The target is 2-C-methyl-D-erythritol 4-phosphate cytidylyltransferase from Desulfurella.

Target sequence: MRTAIITAAGSGSRFGAKKQFEKLNNKLVIDYSVEFFNALGFDIIITVPKEDVDFVQERFSFAKVVEGSIERFFSVYNGLKLVSDDIVLIHDAVRPILNKEKILELLNKVYEKKSAILAIKCTDTLKFVQDDYIKFTIKRDSIFCAQTPQGFDAKLLKIAFNKALNDNLIFTDEASLWEHYISSVAIVEGYRYNIKITTKEDLKLASCILNNDIVL

Starting binder sequence: GPTHKEQLEDQSRTALLRNVQANIAETQRKIAERGSDALDAELAELQRQARILTETLERRARERAQR

Predicted complex (target, then binder):
Amino acid sequence: MRTAIITAAGSGSRFGAKKQFEKLNNKLVIDYSVEFFNALGFDIIITVPKEDVDFVQERFSFAKVVEGSIERFFSVYNGLKLVSDDIVLIHDAVRPILNKEKILELLNKVYEKKSAILAIKCTDTLKFVQDDYIKFTIKRDSIFCAQTPQGFDAKLLKIAFNKALNDNLIFTDEASLWEHYISSVAIVEGYRYNIKITTKEDLKLASCILNNDIVL
Amino acid sequence: GPTHKEQLEDQSRTALLRNVQANIAETQRKIAERGSDALDAELAELQRQARILTETLERRARERAQR
């Protein structure tokens, strides 16, 4: 069996509201991720702000809902402590446009390699900026942008988290944590429409994609 | 000690520095095999990028030590 940890503990300060709970068409942003993984037969763990635990638990009676943290790293850890399955996928609730074939491909890669993430090649020229000036252009031939889901052997990921806690370190994503303490992380080619909701304009774009107003 | 934000920012810079250093090593290997003016220029640019990143990380560490 496999577990999905759906991270939804963000405060939404720049957005003006909690993005995971914004309406997207006829449902909440979080509904898309939770319902998708549930339909695929995953055990579901959801991390949310403390004040939202009861609301989310009532909404998704089949899931385990736990308090997250200000830092995404600790929100994931709180969920990971409850994982009993061999494989865990970690997914941002604010990426509501999931793809079954990519999730299955990701699972196969994790069975084979112990770790894999969705990633896409960055297409824009990348600049290192310091003090409001470009200092140099980053060589982009091998530069990919990480997405979620990210998948791992659950026991090894717990070991990596415990090592990070002992070292008083946090990481931006679970792939970088795994790279630091365990081994290399494989990639599965992601997809352009796997957008992260960060603005109200992103909600409009997500709606267009979900309604097939844009060819997928 | 550094804040979580500072820690993550330094991790990003450290990761980029490691990538630049890997590119330096690869360019040096190519020069040893088939030297050229274009490869020498590429090496000099990569070395400049490594100095900028190293100095940035050292400056940020000094500023934290002063508070």
């Amino acid at each position: 069996m496999r577990t999905a940890i759906i991270t939804a503990a963000g405060s939404g300060s720049r957005f003006g509201a909690k993005k995971q709970f914004e309406k997207l068409n006829n449902k909440l942003v979080i509904d898309y991720s939770v319902e998708f993984f549930n339909a695929l037969g995953f055990d579901i763990i959801i991390t949310v702000p403390k004040e939202d635990v009861d609301f989310v638990q009532e909404r998704f009676s089949f899931a385990k809902v736990v308090e997250g943290s200000i830092e995404r790293f600790f929100s994931v850890y709180n969920g990971l402590k409850l994982v009993s399955d061999d494989i865990v996928l970690i997914h941002d609730a604010v990426r509501p446009i999931l793809n079954k074939e990519k999730i299955l491909e990701l699972l196969n890669k994790v069975y084979e390699k112990k770790s894999a993430i969705l990633a896409i090649k960055c297409t824009d020229t990348l600049k290192f900026v310091q003090d409001d000036y470009i200092k140099f252009t980053i060589k982009r031939d091998s530069i990919f942008c990480a997405q979620t889901p990210q998948g791992f052997d659950a026991k090894l990921l717990k070991i990596a988290f415990n090592k990070a806690l002992n070292d008083n370190l946090i990481f931006t994503d679970e792939a970088s944590l795994w790279e630091h303490y365990i081994s290399s992380v494989a990639i599965v080619e992601g997809y352009r429409y796997n957008i992260k909701i960060t603005t109200k304009e992103d909600l409009k774009l997500a709606s267009c994609i979900l309604n097939n107003d844009i060819v997928l | 000690g550094p804040t979580h934000k500072e820690q993550l920012e330094d991790q990003s810079r450290t990761a980029l520095l490691r990538n630049v250093q890997a590119n330096i090593a690869e360019t040096q290997r190519k020069i040893a095999e088939r030297g050229s003016d274009a490869l020498d220029a590429e090496l000099a640019e990569l070395q400049r990028q490594a100095r900028i990143l190293t100095e940035t990380l050292e400056r940020r560490a000094r500023e934290r030590a002063q508070r």

All structures and outcomes described here are computed by a prediction model, not measured, and real binding may differ.

The first mutant changes histidine 4 to tyrosine in the binder's first helix, where the histidine rests against the target's Phe74 and Ile170. It comes out ahead in the prediction and becomes the incumbent, the design against which new mutants are built and judged. Tyr4 keeps both contacts and also reaches the target's Glu71. Its larger ring probably covers this mostly nonpolar patch more fully.

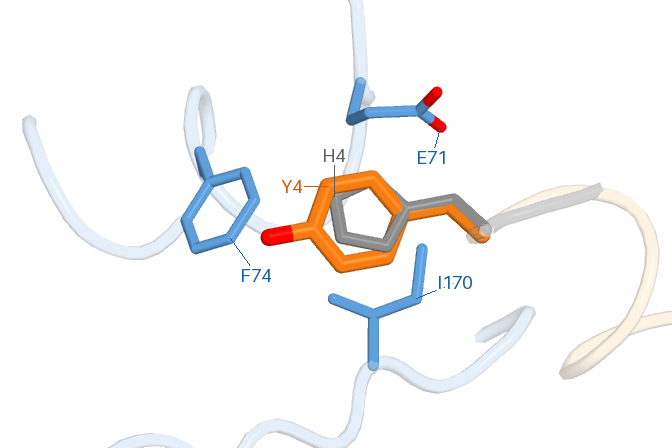
Histidine 4 to tyrosine near Glu71, Phe74 and Ile170, with the old side chain in gray, the new one in orange and target residues in blue. Dashes in these pictures mark polar contacts in a single prediction; the text follows the consensus of the predictions, so the two can differ.

In the second helix, the next replacement is isoleucine 52 to leucine. The isoleucine lies against the target's Lys135 and Phe136. The prediction puts the mutant level with the incumbent, so Ile52 stays. Leucine holds both contacts and adds the target's Phe128, suggesting that either of these equally sized hydrophobic side chains serves here.

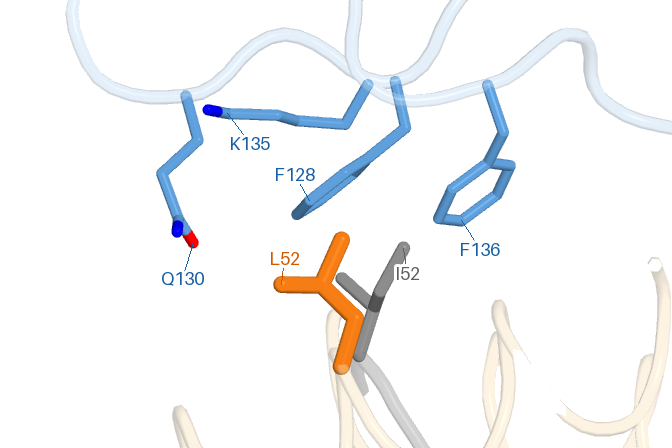
Isoleucine 52 to leucine, with the target's Phe128, Gln130, Lys135 and Phe136.

Asparagine 23 to valine alters a first-helix residue that only grazes the target's Arg140. This mutant falls behind and is dropped. Valine makes no lasting contact with the target. Its short, branched shape may be a poor fit here, but so faint a lost contact does not explain the result well.

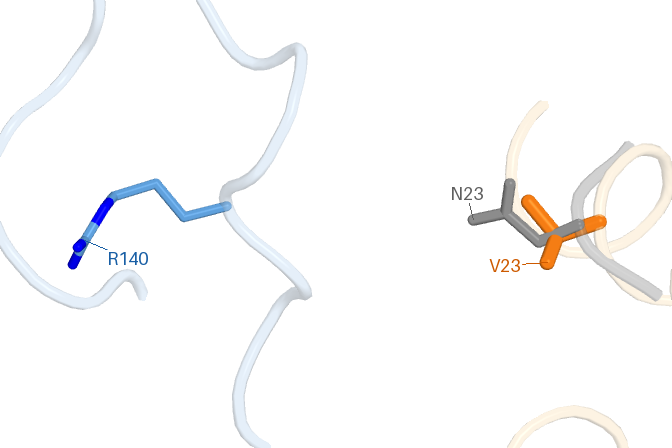
Asparagine 23 to valine, with the target's Arg140.

Glutamine 11 to phenylalanine replaces a first-helix residue that hydrogen-bonds to the backbone of the target's Ile170. The mutant comes out far behind, and Gln11 is kept. The ring settles against the target's Thr172 and Ser176, and the hydrogen bond disappears. A phenyl group has no donor or acceptor to offer the backbone, and its new packing seems a poor substitute.

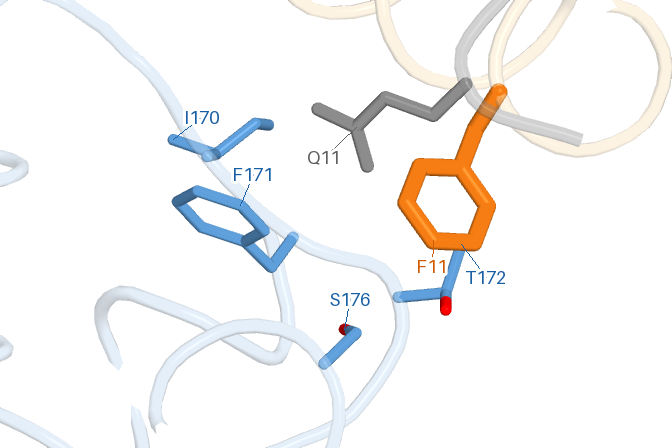
Glutamine 11 to phenylalanine, with the target's Ile170, Phe171, Thr172 and Ser176.

One helical turn away, leucine 8 to proline changes a side chain nestled against the target's Ile170, Phe171 and Thr172. The prediction places it far behind the incumbent, and it is discarded. The model can no longer position the binder with confidence. Proline lacks both leucine's reach and the backbone NH that a helix needs, so packing and helix shape may suffer together.

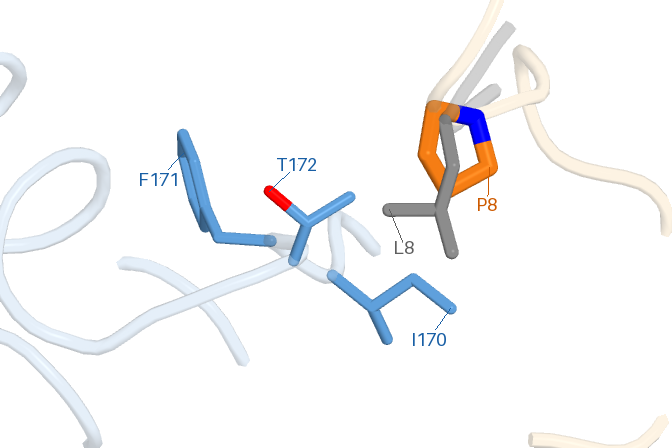
Leucine 8 to proline, with the target's Ile170, Phe171 and Thr172.

Asparagine 19 to tyrosine concerns a first-helix position with no consistent target contact. This mutant comes out ahead and takes over as incumbent, carrying Tyr4 and Tyr19. The new tyrosine hydrogen-bonds to the backbone of the target's Lys139 and packs against that residue and Ile143. It appears to span a gap that asparagine cannot, offering a ring for packing and a hydroxyl for bonding.

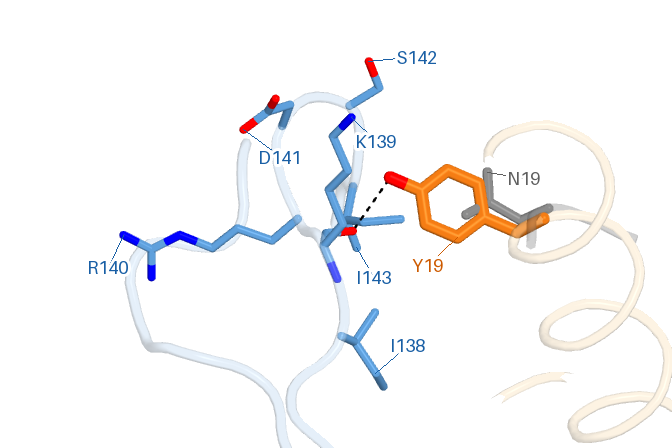
Asparagine 19 to tyrosine, beside the target's Ile138 through Ile143.

The next mutant combines arginine 13 to histidine, leucine 16 to arginine, arginine 48 to valine and leucine 53 to alanine. In the incumbent, Arg13 brushes the target's Phe128, and Arg48 hydrogen-bonds to the backbone of its Lys135. Both leucines press on the target's Phe128 and Phe136, with Leu16 also touching Ile138. The combination lands far behind, and none of it is kept. No reliable binding arrangement emerges. Putting a charge into a hydrophobic cluster while shrinking another of its members is a plausible cause, though this mutant cannot separate the four effects.

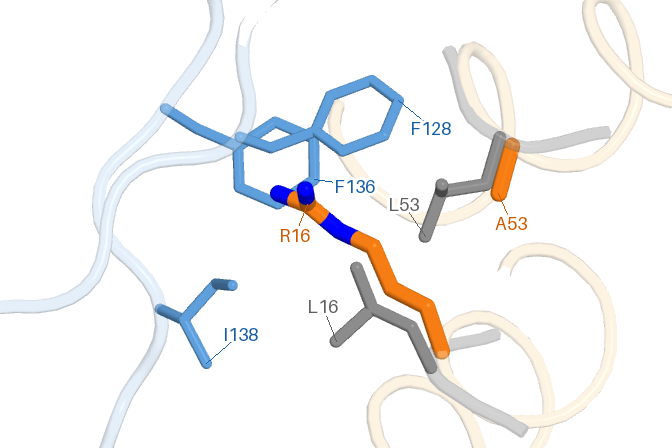
Leucine 16 to arginine and leucine 53 to alanine, with the mutant laid onto the earlier design's pose beside the target's Phe128, Phe136 and Ile138.

Glutamine 47 to glutamate introduces a negative charge at a second-helix position that has no regular partner on the target. The prediction is essentially unchanged, and the incumbent stands. Glutamate finds no partner either, which probably explains why its charge matters so little.

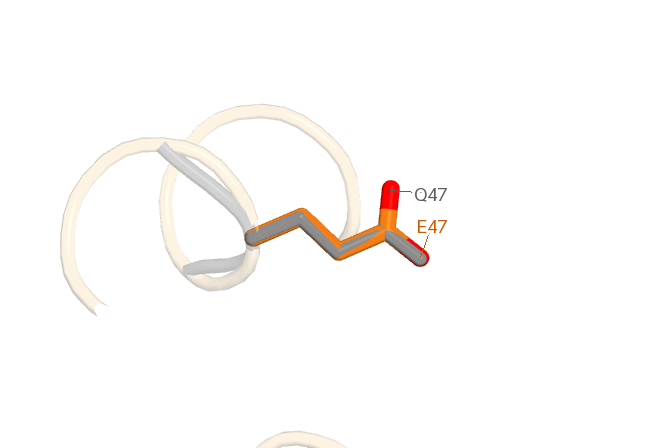
Glutamine 47 to glutamate, with no target residue close enough to be drawn.

Leucine 53 to alanine now appears alone, shortening the second-helix side chain that meets the target's Phe128 and Phe136. It comes out far behind, so the leucine remains. Alanine holds neither ring, and the binder's Tyr19 also loses its packing against the target's Lys139. Since alanine suits helices well, the likely cause is lost hydrophobic bulk that helps seat the whole binder. This replacement alone could account for the earlier combination's setback, although that does not clear the other three.

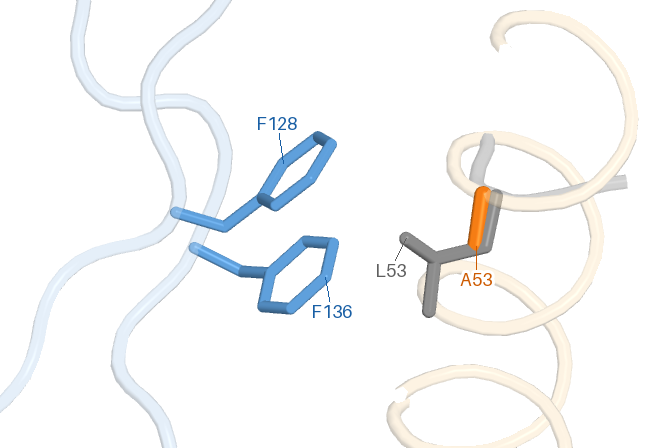
Leucine 53 to alanine, with the target's Phe128 and Phe136.

Another mutant joins tyrosine 4 to histidine, tyrosine 19 to histidine, asparagine 23 to aspartate and glutamine 66 to leucine. Tyr4 covers the target's Glu71, Phe74 and Ile170, while Tyr19 engages its Lys139 and Ile143. Asn23 now skims the target's Lys139, and Gln66 has no stable contact. The mutant trails far behind in the prediction and is set aside. His4 retains all three neighbors, but His19 loses the hydrogen bond and only grazes its two. Asp23 still just skims Lys139, and Leu66 stays clear of the target. Position 19 shows the clearest loss, though the blame cannot be fixed on one replacement.

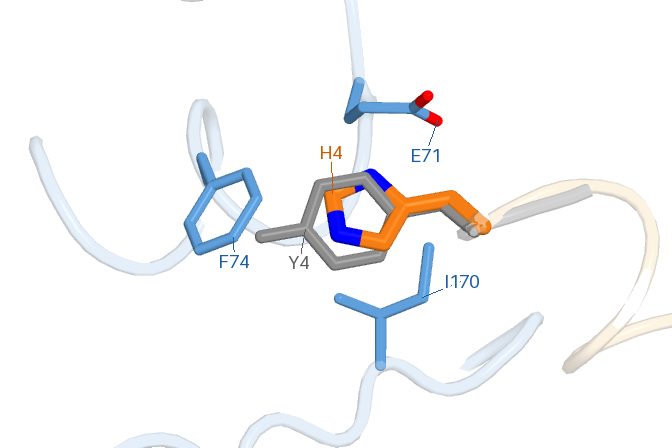
Tyrosine 4 to histidine, with the target's Glu71, Phe74 and Ile170.

Near the end of the second helix, arginine 64 to tyrosine changes a residue with no sustained target contact. Mutant and incumbent finish about even, and Arg64 is retained. The tyrosine also stays off the target, so its ring presumably has nothing there to pack against.

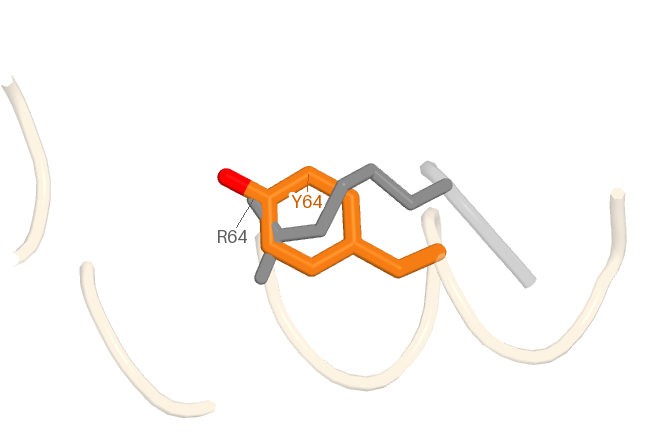
Arginine 64 to tyrosine, with no target residue near enough to be shown.

Threonine 56 to valine exchanges a hydroxyl for a methyl group in the second helix, where the threonine hydrogen-bonds to the target's Gln130. The result is a near tie, and the incumbent keeps its place. Valine gives up the bond but packs against the target's Phe128 and Gln130. Elsewhere, the binder's Ile52 picks up its contact with the target's Lys135 again, and its Arg59 forms a salt bridge with the target's Asp131. These gains seem roughly to offset the lost bond.

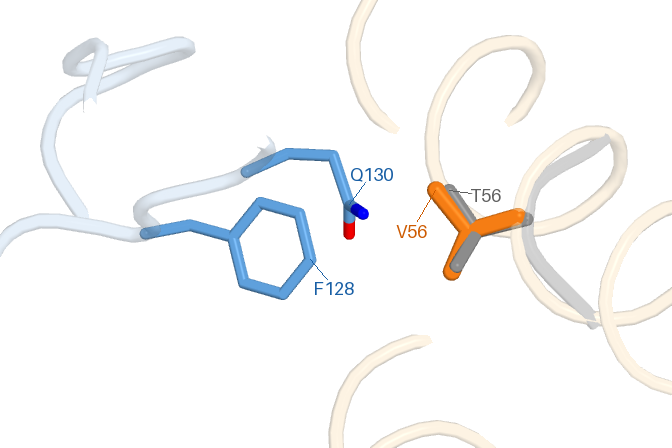
Threonine 56 to valine, with the target's Phe128 and Gln130.

Tyrosine 19 to isoleucine replaces the residue that hydrogen-bonds to the target's Lys139 backbone and packs on Lys139 and Ile143. The mutant comes out behind, and Tyr19 stays. Isoleucine keeps only a glancing contact with Ile143. Together with asparagine and histidine, it suggests that neither polarity nor hydrophobicity alone is enough, and that this site calls for tyrosine's length and polar tip.

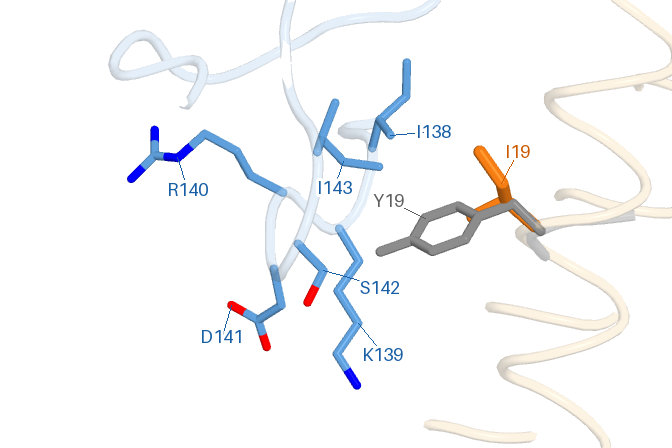
Tyrosine 19 to isoleucine, beside the target's Ile138 through Ile143.

The next mutant brings together arginine 13 to isoleucine, asparagine 23 to leucine, threonine 54 to isoleucine and threonine 56 to valine. Arg13 and Asn23 lightly touch the target's Phe128 and Lys139 respectively, Thr54 has no firm contact, and Thr56 bonds to the target's Gln130. This combination comes out ahead in the prediction and becomes the incumbent, with all four replacements carried forward. Leu23 packs against Lys139, probably along the nonpolar part of that side chain, and reaches farther than the valine tried earlier. Val56 repeats its packing, again accompanied by the Ile52 contact and Arg59 salt bridge. Neither Ile13 nor Ile54 steadily touches the target. Because Val56 alone made little difference, the gain probably needs at least one of the others. Leu23 is a reasonable candidate, but it is not tested alone.

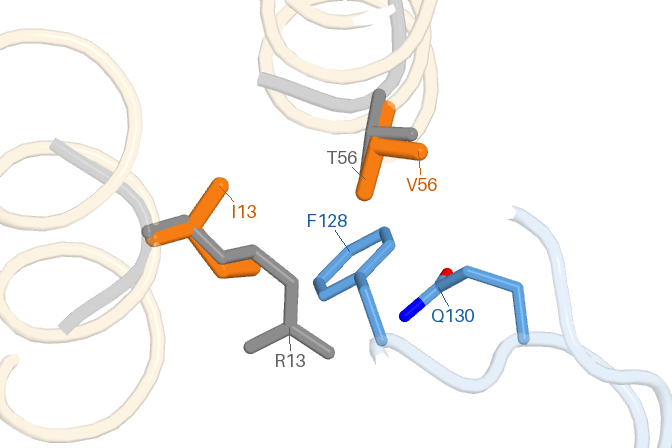
Threonine 56 to valine and arginine 13 to isoleucine, with the target's Phe128 and Gln130.

Glutamine 11 to tryptophan changes the residue that bonds to the target's Ile170 backbone and leans on its Phe171. The prediction leaves this mutant far behind, and the glutamine stays. Tryptophan loses both interactions and packs only on the target's Ser176. As with phenylalanine, a bulky ring seems unable to take the place of a slender, well-aimed amide.

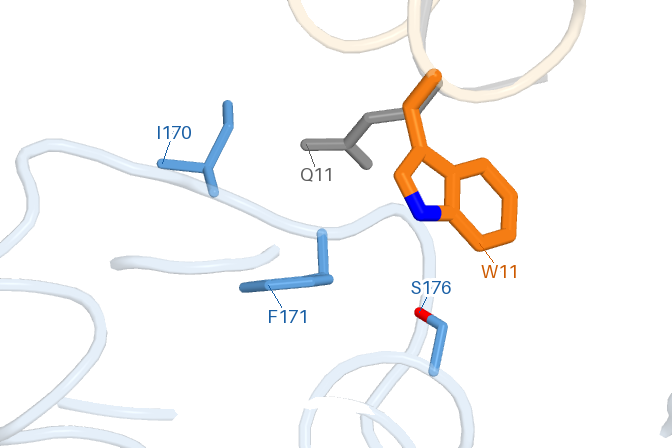
Glutamine 11 to tryptophan, with the target's Ile170, Phe171 and Ser176.

The best design overall therefore carries Tyr4, Ile13, Tyr19, Leu23, Ile54 and Val56. It comes out far ahead of the starting binder in the prediction, with a confidently modelled interface.

Final binder sequence: GPTYKEQLEDQSITALLRYVQALIAETQRKIAERGSDALDAELAELQRQARILIEVLERRARERAQR

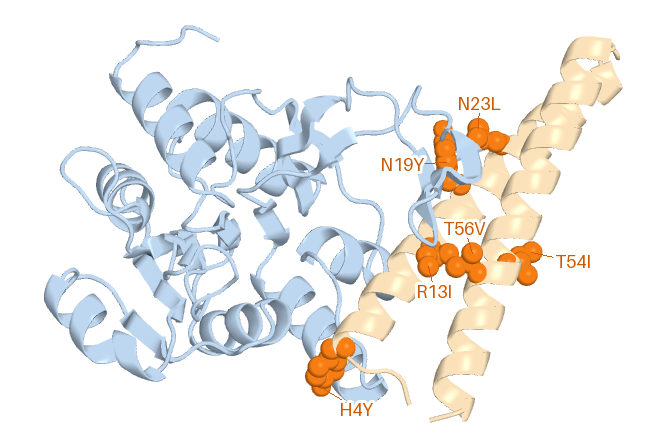
The whole final complex, with the target in pale blue, the binder in pale orange and side chains that differ from the start as orange spheres.

Against this target, the predictions favor hydrophobic packing supported by hydrogen bonds to the target's backbone. Around the target's Phe128 and Phe136, they favor substantial nonpolar side chains: leucine at binder position 53, isoleucine or leucine at 52 and probably leucine at 16. Position 56 accepts threonine or valine. Along the target's loop from Asn168 to Thr172, they favor Leu8 for packing and Gln11 for its backbone bond, with Tyr4 covering the nearby Phe74. At the target's Lys139, they favor a long, hydrogen-bonding tyrosine at position 19, perhaps helped by Leu23. The binder's Gln7 backbone bonds, Gln49 packing and salt bridges from Glu42 and Arg59 complete the modelled interface, though these residues are never varied.

The predictions disfavor proline at binder position 8, aromatic rings at 11, shorter side chains at 19, valine at 23 and alanine at 53, and a charge at 16 is suspect. The single replacements at positions 47 and 64, which stay off the target, bring no predicted benefit.